An arginine sits beside a tyrosine in a loop of amicyanin from the Sinorhizobium/Ensifer group, offering a positive charge at a site made of strands and loops. This protein is our target, and the binder is a nanobody.

Target sequence: MFITRAAIVLLSMGAAAAAAPSQAETIQVAIDRLVYLPAEIEAKVGDEVEWINRDALVHTATVEGGADVLLPANKTGRLVLQEAGSFDYICRYHPNMKGRITVRP

Starting nanobody: EVQLVESGGGLVQPGGSLRLSCAASGFTFSDYYMSWVRQAPGKGLEWVADIDNEDGEAYYVDSVKGRFTISRDNAKKSLYLQMNSLRAEDTAVYYCARGNTDGLRPRDGGHRGQGTLVTVSS

Co-folded model of the target and the binder:
Amino acid sequence: MFITRAAIVLLSMGAAAAAAPSQAETIQVAIDRLVYLPAEIEAKVGDEVEWINRDALVHTATVEGGADVLLPANKTGRLVLQEAGSFDYICRYHPNMKGRITVRP
Amino acid sequence: EVQLVESGGGLVQPGGSLRLSCAASGFTFSDYYMSWVRQAPGKGLEWVADIDNEDGEAYYVDSVKGRFTISRDNAKKSLYLQMNSLRAEDTAVYYCARGNTDGLRPRDGGHRGQGTLVTVSS
């Protein structure tokens, strides 16, 4: 007489496997014959950009009101990307040289 | 606190000379390349010269090459601009500026000083 079912509700708390943190990458941008190569890059917060100046001319990578990386002839400059956003940059000595860095979180 | 204080501006005739100075404090001066930047009336900012902190190599925009000399004294934490053969188009407020390799966005206040006015006029 009388059924009683005990439903044991096991809440499986599936451990979402925490995704491994993305590795920081170094993204290279060459400068050759007054051009950033590639002119547009995509990156994430924590990545590093490395400009490799292959010209015999001084260049910069300059974001207005922001980063300003001096790039002497045949040298390299670096910048760690600490903030997400889209950032246009130029060379201050050659303003027709244009690049863009898009940084995702 | 980063502070940059320019001096040495004034009124000068075309063909004349001025020497600008910049006193720096609140950061390790020898760790940064330094710049002179100017703003003519009603115009945007124009970088004029850079001096590297490693080799002391100097770089100039074409319009001032052969007329202006940037120099630095790390012991005095000072930046200089010798301006010779001045022209009317050199009239501007001149700013001492510290290089920014700290990130894409401005992180520090005081990357440039209050400026010193140079007027080149007959």

Every structure and outcome here is computed rather than measured. Numbering runs sequentially along each chain, following no antibody scheme. Each mutant changes the binder and is compared with the incumbent, the best design so far.

Problem: What is the verdict on L to G at position 104?

Solution: Detrimental, by prediction. In the binder's CDR3 loop, L104 nestles against the target's hydrophobic L79, L81, F87 and I101. Glycine keeps no lasting contact, the binder shifts, and contacts elsewhere break. This patch probably needs a nonpolar side chain to cover it.

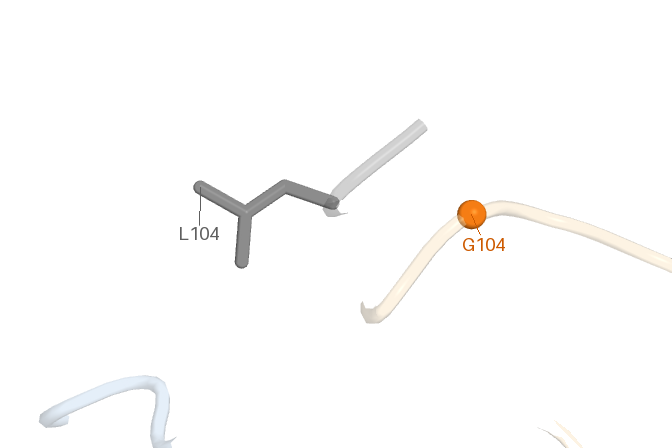
L to G at position 104, with the old binder laid onto the new pose; close-ups show the old side chain gray, the new orange and target residues blue, though none is near enough here. The close-ups each come from a single predicted structure, whose polar contacts are dashed; only those that persist from model to model count as bonds in the text.

Problem: The mutant with D to Y at position 50 and the incumbent bind about equally. True or false?

Solution: False; predicted binding is far worse. In CDR2, D50 forms a salt bridge with the target's R92 and a hydrogen bond with its Y93. Tyrosine yields no reliable binding arrangement, plausibly because it trades that charge for bulk.

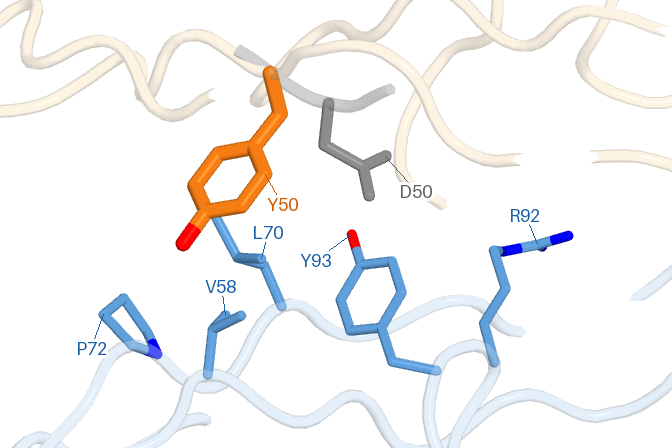
D to Y at position 50, with target V58, L70, P72, R92 and Y93.

Problem: Would Y to F at position 59 improve our binder?

Solution: Yes, a predicted improvement, and this mutant becomes the incumbent. The CDR2 ring still touches the target's V58, L70 and Y93, and adds contact with P72 and a backbone hydrogen bond to Y93. Shedding the hydroxyl may suit this largely nonpolar surface.

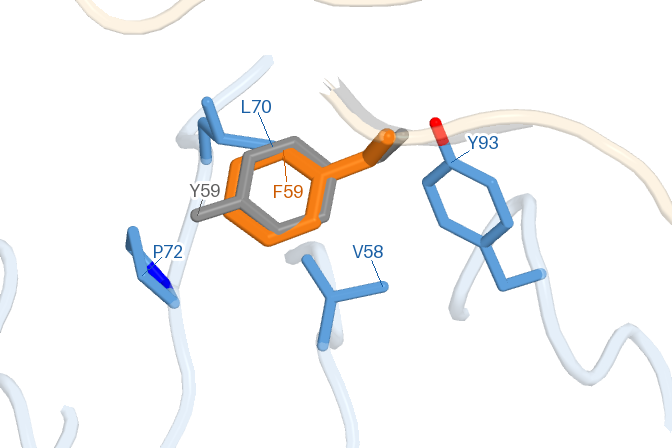
Y to F at position 59, with target V58, L70, P72 and Y93.

Problem: What is the verdict on F to M at position 59?

Solution: Strongly detrimental in the model. F59 lies against the target's V58, L70, P72 and Y93, whereas the mutant cannot be placed with confidence. Methionine is also nonpolar, but its flexible chain may be a poor substitute for a flat ring.

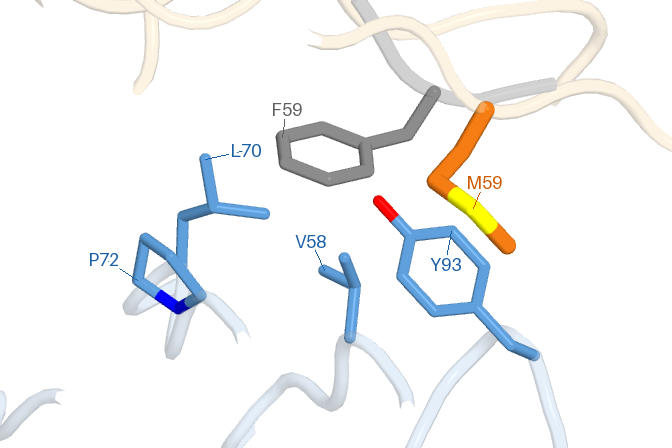
F to M at position 59, with target V58, L70, P72 and Y93.

Problem: D to W at position 50 leaves binding about the same. True or false?

Solution: False; modelled binding is much weaker. Tryptophan cannot reproduce aspartate's salt bridge to the target's R92, and no trustworthy complex emerges. As with tyrosine, lost charge and added size could both contribute.

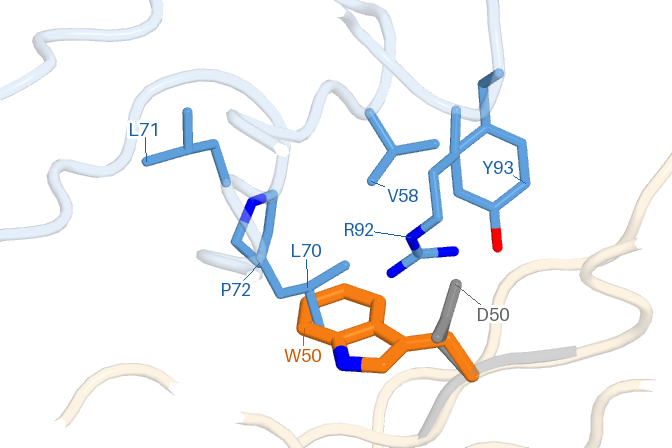
D to W at position 50, laid onto the earlier design's pose, with target residues including L70, R92 and Y93.

Problem: Would D to G at position 52 improve on the incumbent?

Solution: No, a predicted setback. In the incumbent, D52 of CDR2 forms a salt bridge with the target's K75. Glycine makes no consistent contact, so the missing charge pair is a likely cause.

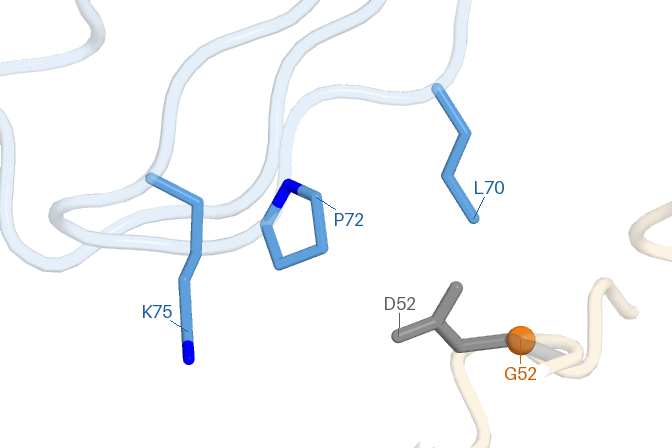
D to G at position 52, with target L70, P72 and K75.

Problem: How should we judge F to L at position 59?

Solution: Very detrimental, as computed. The ring's fit against the target's V58, L70, P72 and Y93 gives way to an uncertain placement. Leucine is hydrophobic too, which suggests that shape matters here.

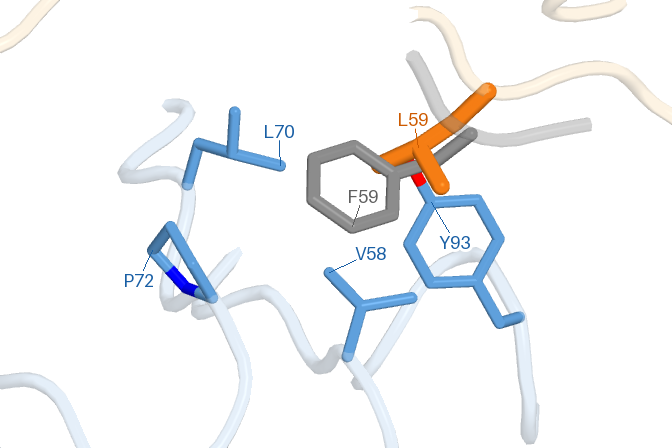
F to L at position 59, with target V58, L70, P72 and Y93.

Problem: The mutant with D to Y at position 52 roughly matches the incumbent. True or false?

Solution: False; it is predicted to bind better and becomes the incumbent. Y52 rests against the target's L70, P72 and K75, while the binder's salt bridges to K75 from positions 52 and 55 disappear. Broader packing apparently outweighs those charge pairs.

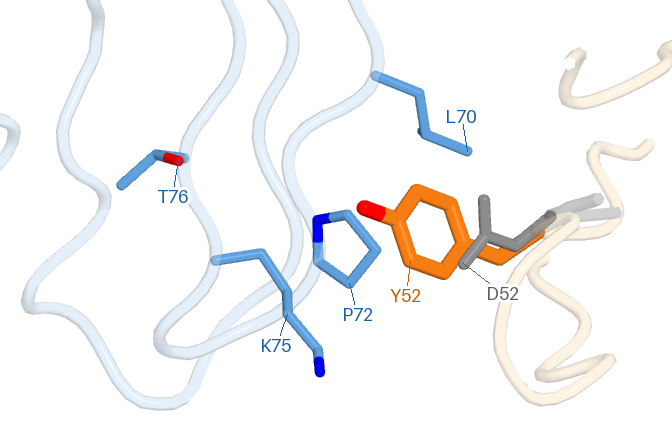
D to Y at position 52, with target L70, P72, K75 and T76.

Problem: Would adopting D to E at position 50 strengthen binding?

Solution: No, the prediction is a sideways step, so D50 stays. Glutamate keeps the same target partners: L70 for packing, R92 for a salt bridge and Y93 for a hydrogen bond. Contacts elsewhere come and go, but the extra length seems tolerable when the charge remains.

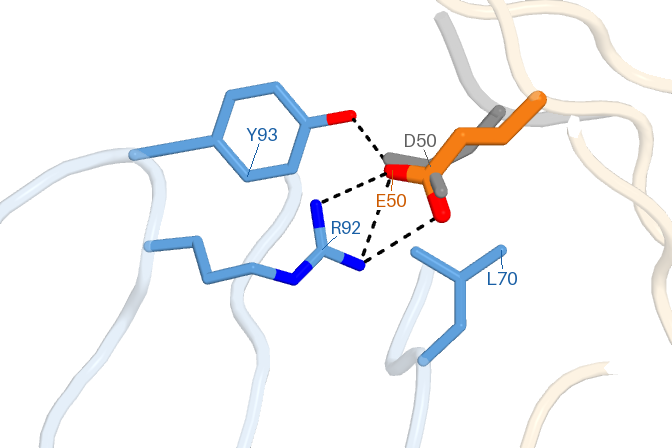
D to E at position 50, with target L70, R92 and Y93.

Problem: What is the verdict on Y to V at position 52?

Solution: Severely detrimental, by prediction. Tyrosine spans the target's L70, P72 and K75, while the valine mutant finds no convincing position on the target. A short, branched side chain probably offers neither the ring's reach nor an acid's attraction to lysine.

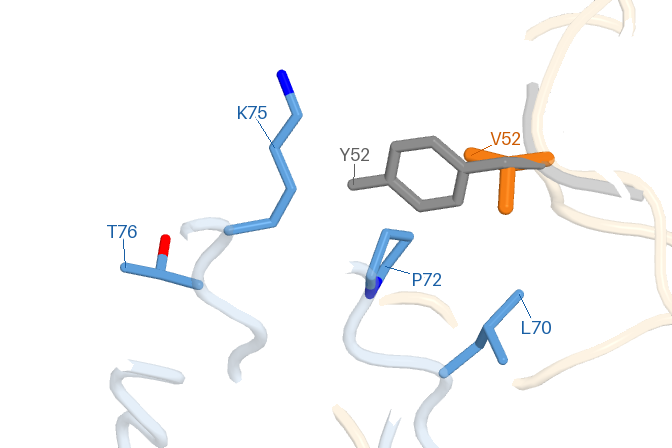
Y to V at position 52, laid onto the earlier design's pose, with target L70, P72, K75 and T76.

Problem: F to I at position 59 makes little difference to binding. True or false?

Solution: False; expected binding is far worse. Phenylalanine covers the target's V58, L70, P72 and Y93, but with isoleucine the complex is too uncertain to read. Like methionine and leucine, it lacks the aromatic face this surface seems to prefer.

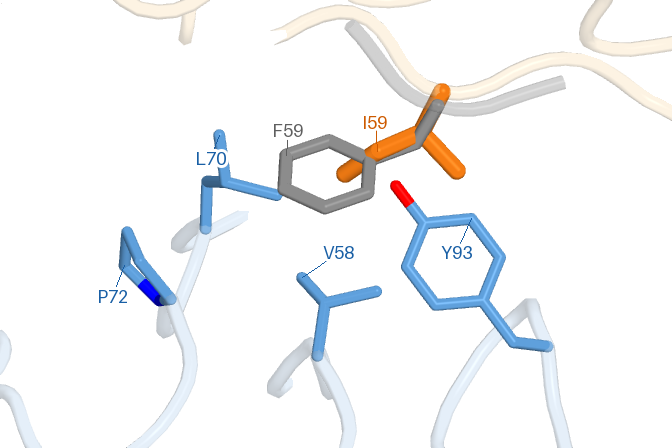
F to I at position 59, with target V58, L70, P72 and Y93.

Problem: Would Y to F at position 33 give us a better binder?

Solution: Yes, a computed improvement, and the change is carried forward. This CDR1 residue gives up hydrogen bonds to the side chain and backbone of the target's D68, yet still leans on D68, V69 and L70. The binder's N100 also gains packing against target G66. Perhaps the hydroxyl's bonds do not repay the cost of removing it from water.

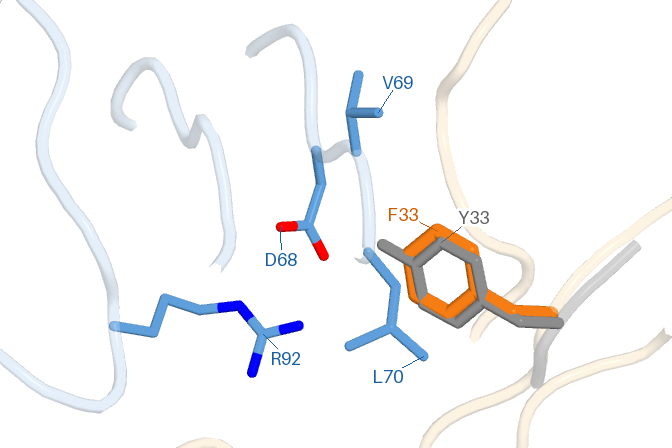
Y to F at position 33, with target D68, V69, L70 and R92.

Problem: How should we judge N to L at position 100?

Solution: Detrimental in the model. In CDR3, N100 hydrogen-bonds to the backbone of the target's G66 and touches G66 and A67. Leucine retains only a backbone-to-backbone bond with target D68, and the binder's T101 and D102 lose contacts too. This stretch of backbone seems to want a polar partner.

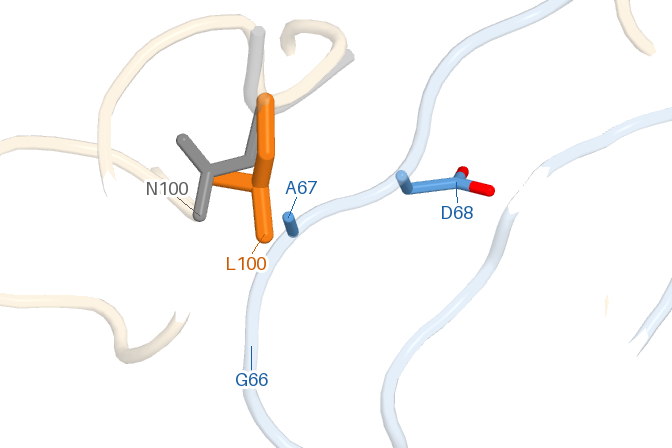
N to L at position 100, with target G66, A67 and D68.

Problem: With Y to E at position 52, mutant and incumbent bind about equally. True or false?

Solution: False; the mutant is predicted to bind worse. E52 and the binder's D55 both form salt bridges with the target's K75, but of the ring's packing against L70, P72 and K75, only the P72 contact survives. Again, coverage appears more valuable here than charge.

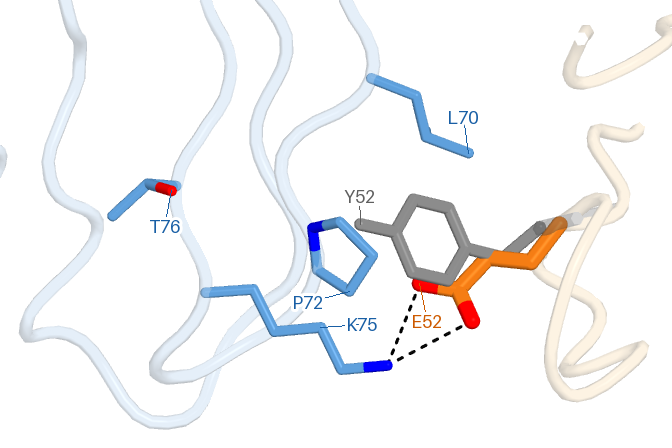
Y to E at position 52, with target L70, P72, K75 and T76.

Problem: Would G to P at position 103 improve on the incumbent?

Solution: No, a large predicted setback. In CDR3, G103 only grazes the target's G66, A67, L79 and V80. Proline presses against L79, but the binder shifts: its L104 gains contacts while N100 and T101 lose their packing on target G66, A67 and V69. The loop may need a backbone shape that glycine allows and proline forbids.

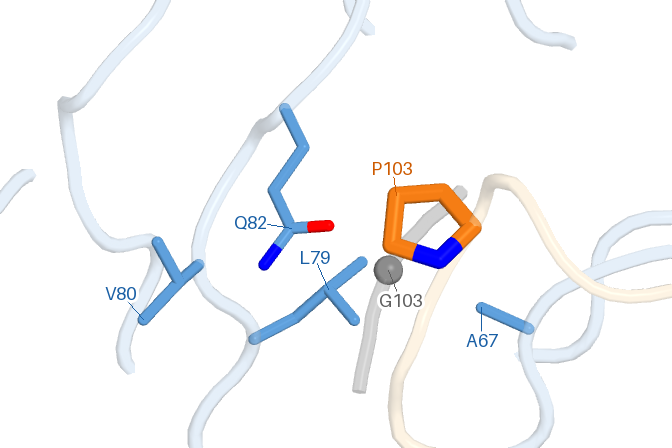
G to P at position 103, with target A67, L79, V80 and Q82.

Problem: With F33 and Y52 now in the binder, what is the verdict on F to L at position 59?

Solution: Again strongly detrimental, by prediction. Leucine reaches the target's V58 and Y93 but misses L70 and P72. The binder's F33, D50 and Y52 also lose some packing, although its W47 gains contact with target Y93. The ring may help seat its neighbours.

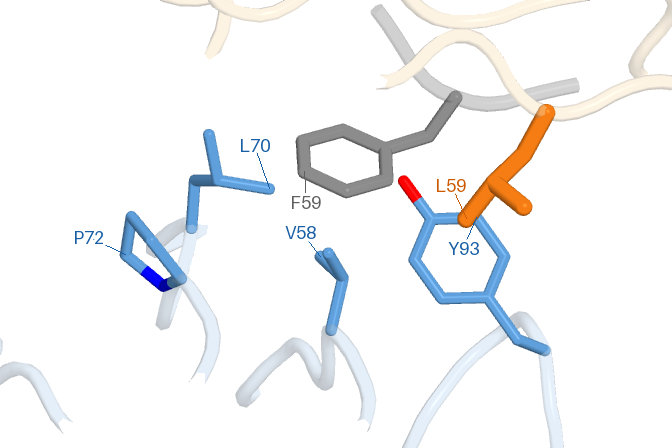
F to L at position 59, with target V58, L70, P72 and Y93.

The best design of the series combines Y to F at position 33, D to Y at position 52 and Y to F at position 59. It ranks far above the start in predicted binding, and its interface is modelled with confidence.

Final sequence: EVQLVESGGGLVQPGGSLRLSCAASGFTFSDYFMSWVRQAPGKGLEWVADIYNEDGEAFYVDSVKGRFTISRDNAKKSLYLQMNSLRAEDTAVYYCARGNTDGLRPRDGGHRGQGTLVTVSS

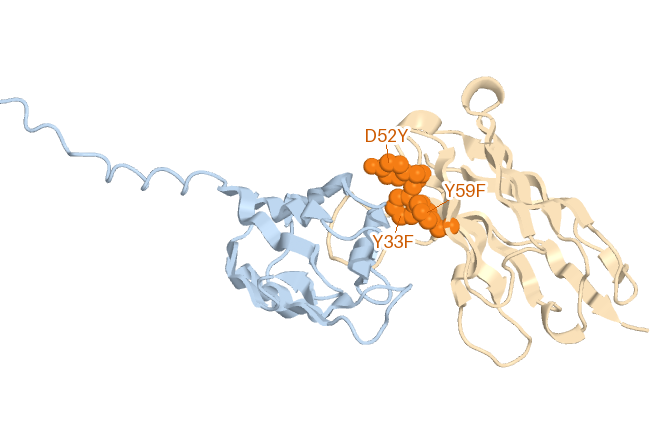
The whole final complex, with the target pale blue, the binder pale orange and side chains that differ from the start as orange spheres.

What does this target want from a binder? The predictions favor aromatic rings around the target's L70: phenylalanine over tyrosine at binder positions 33 and 59, and tyrosine over an acid at 52. At binder position 50 they favor an acid, either aspartate or glutamate, facing the target's R92 and Y93.

In CDR3, they favor asparagine at 100 to meet the target's backbone, glycine at 103, and leucine at 104 to cover the target's L79, L81, F87 and I101. The final model also pairs binder E54 with target K75 and binder R105 with target E83, though no mutant tests those positions.

The changes to avoid, according to the predictions, are non-aromatic replacements at 59, bulky neutral rings at 50, glycine or valine at 52, leucine at 100, proline at 103 and removal of the side chain at 104.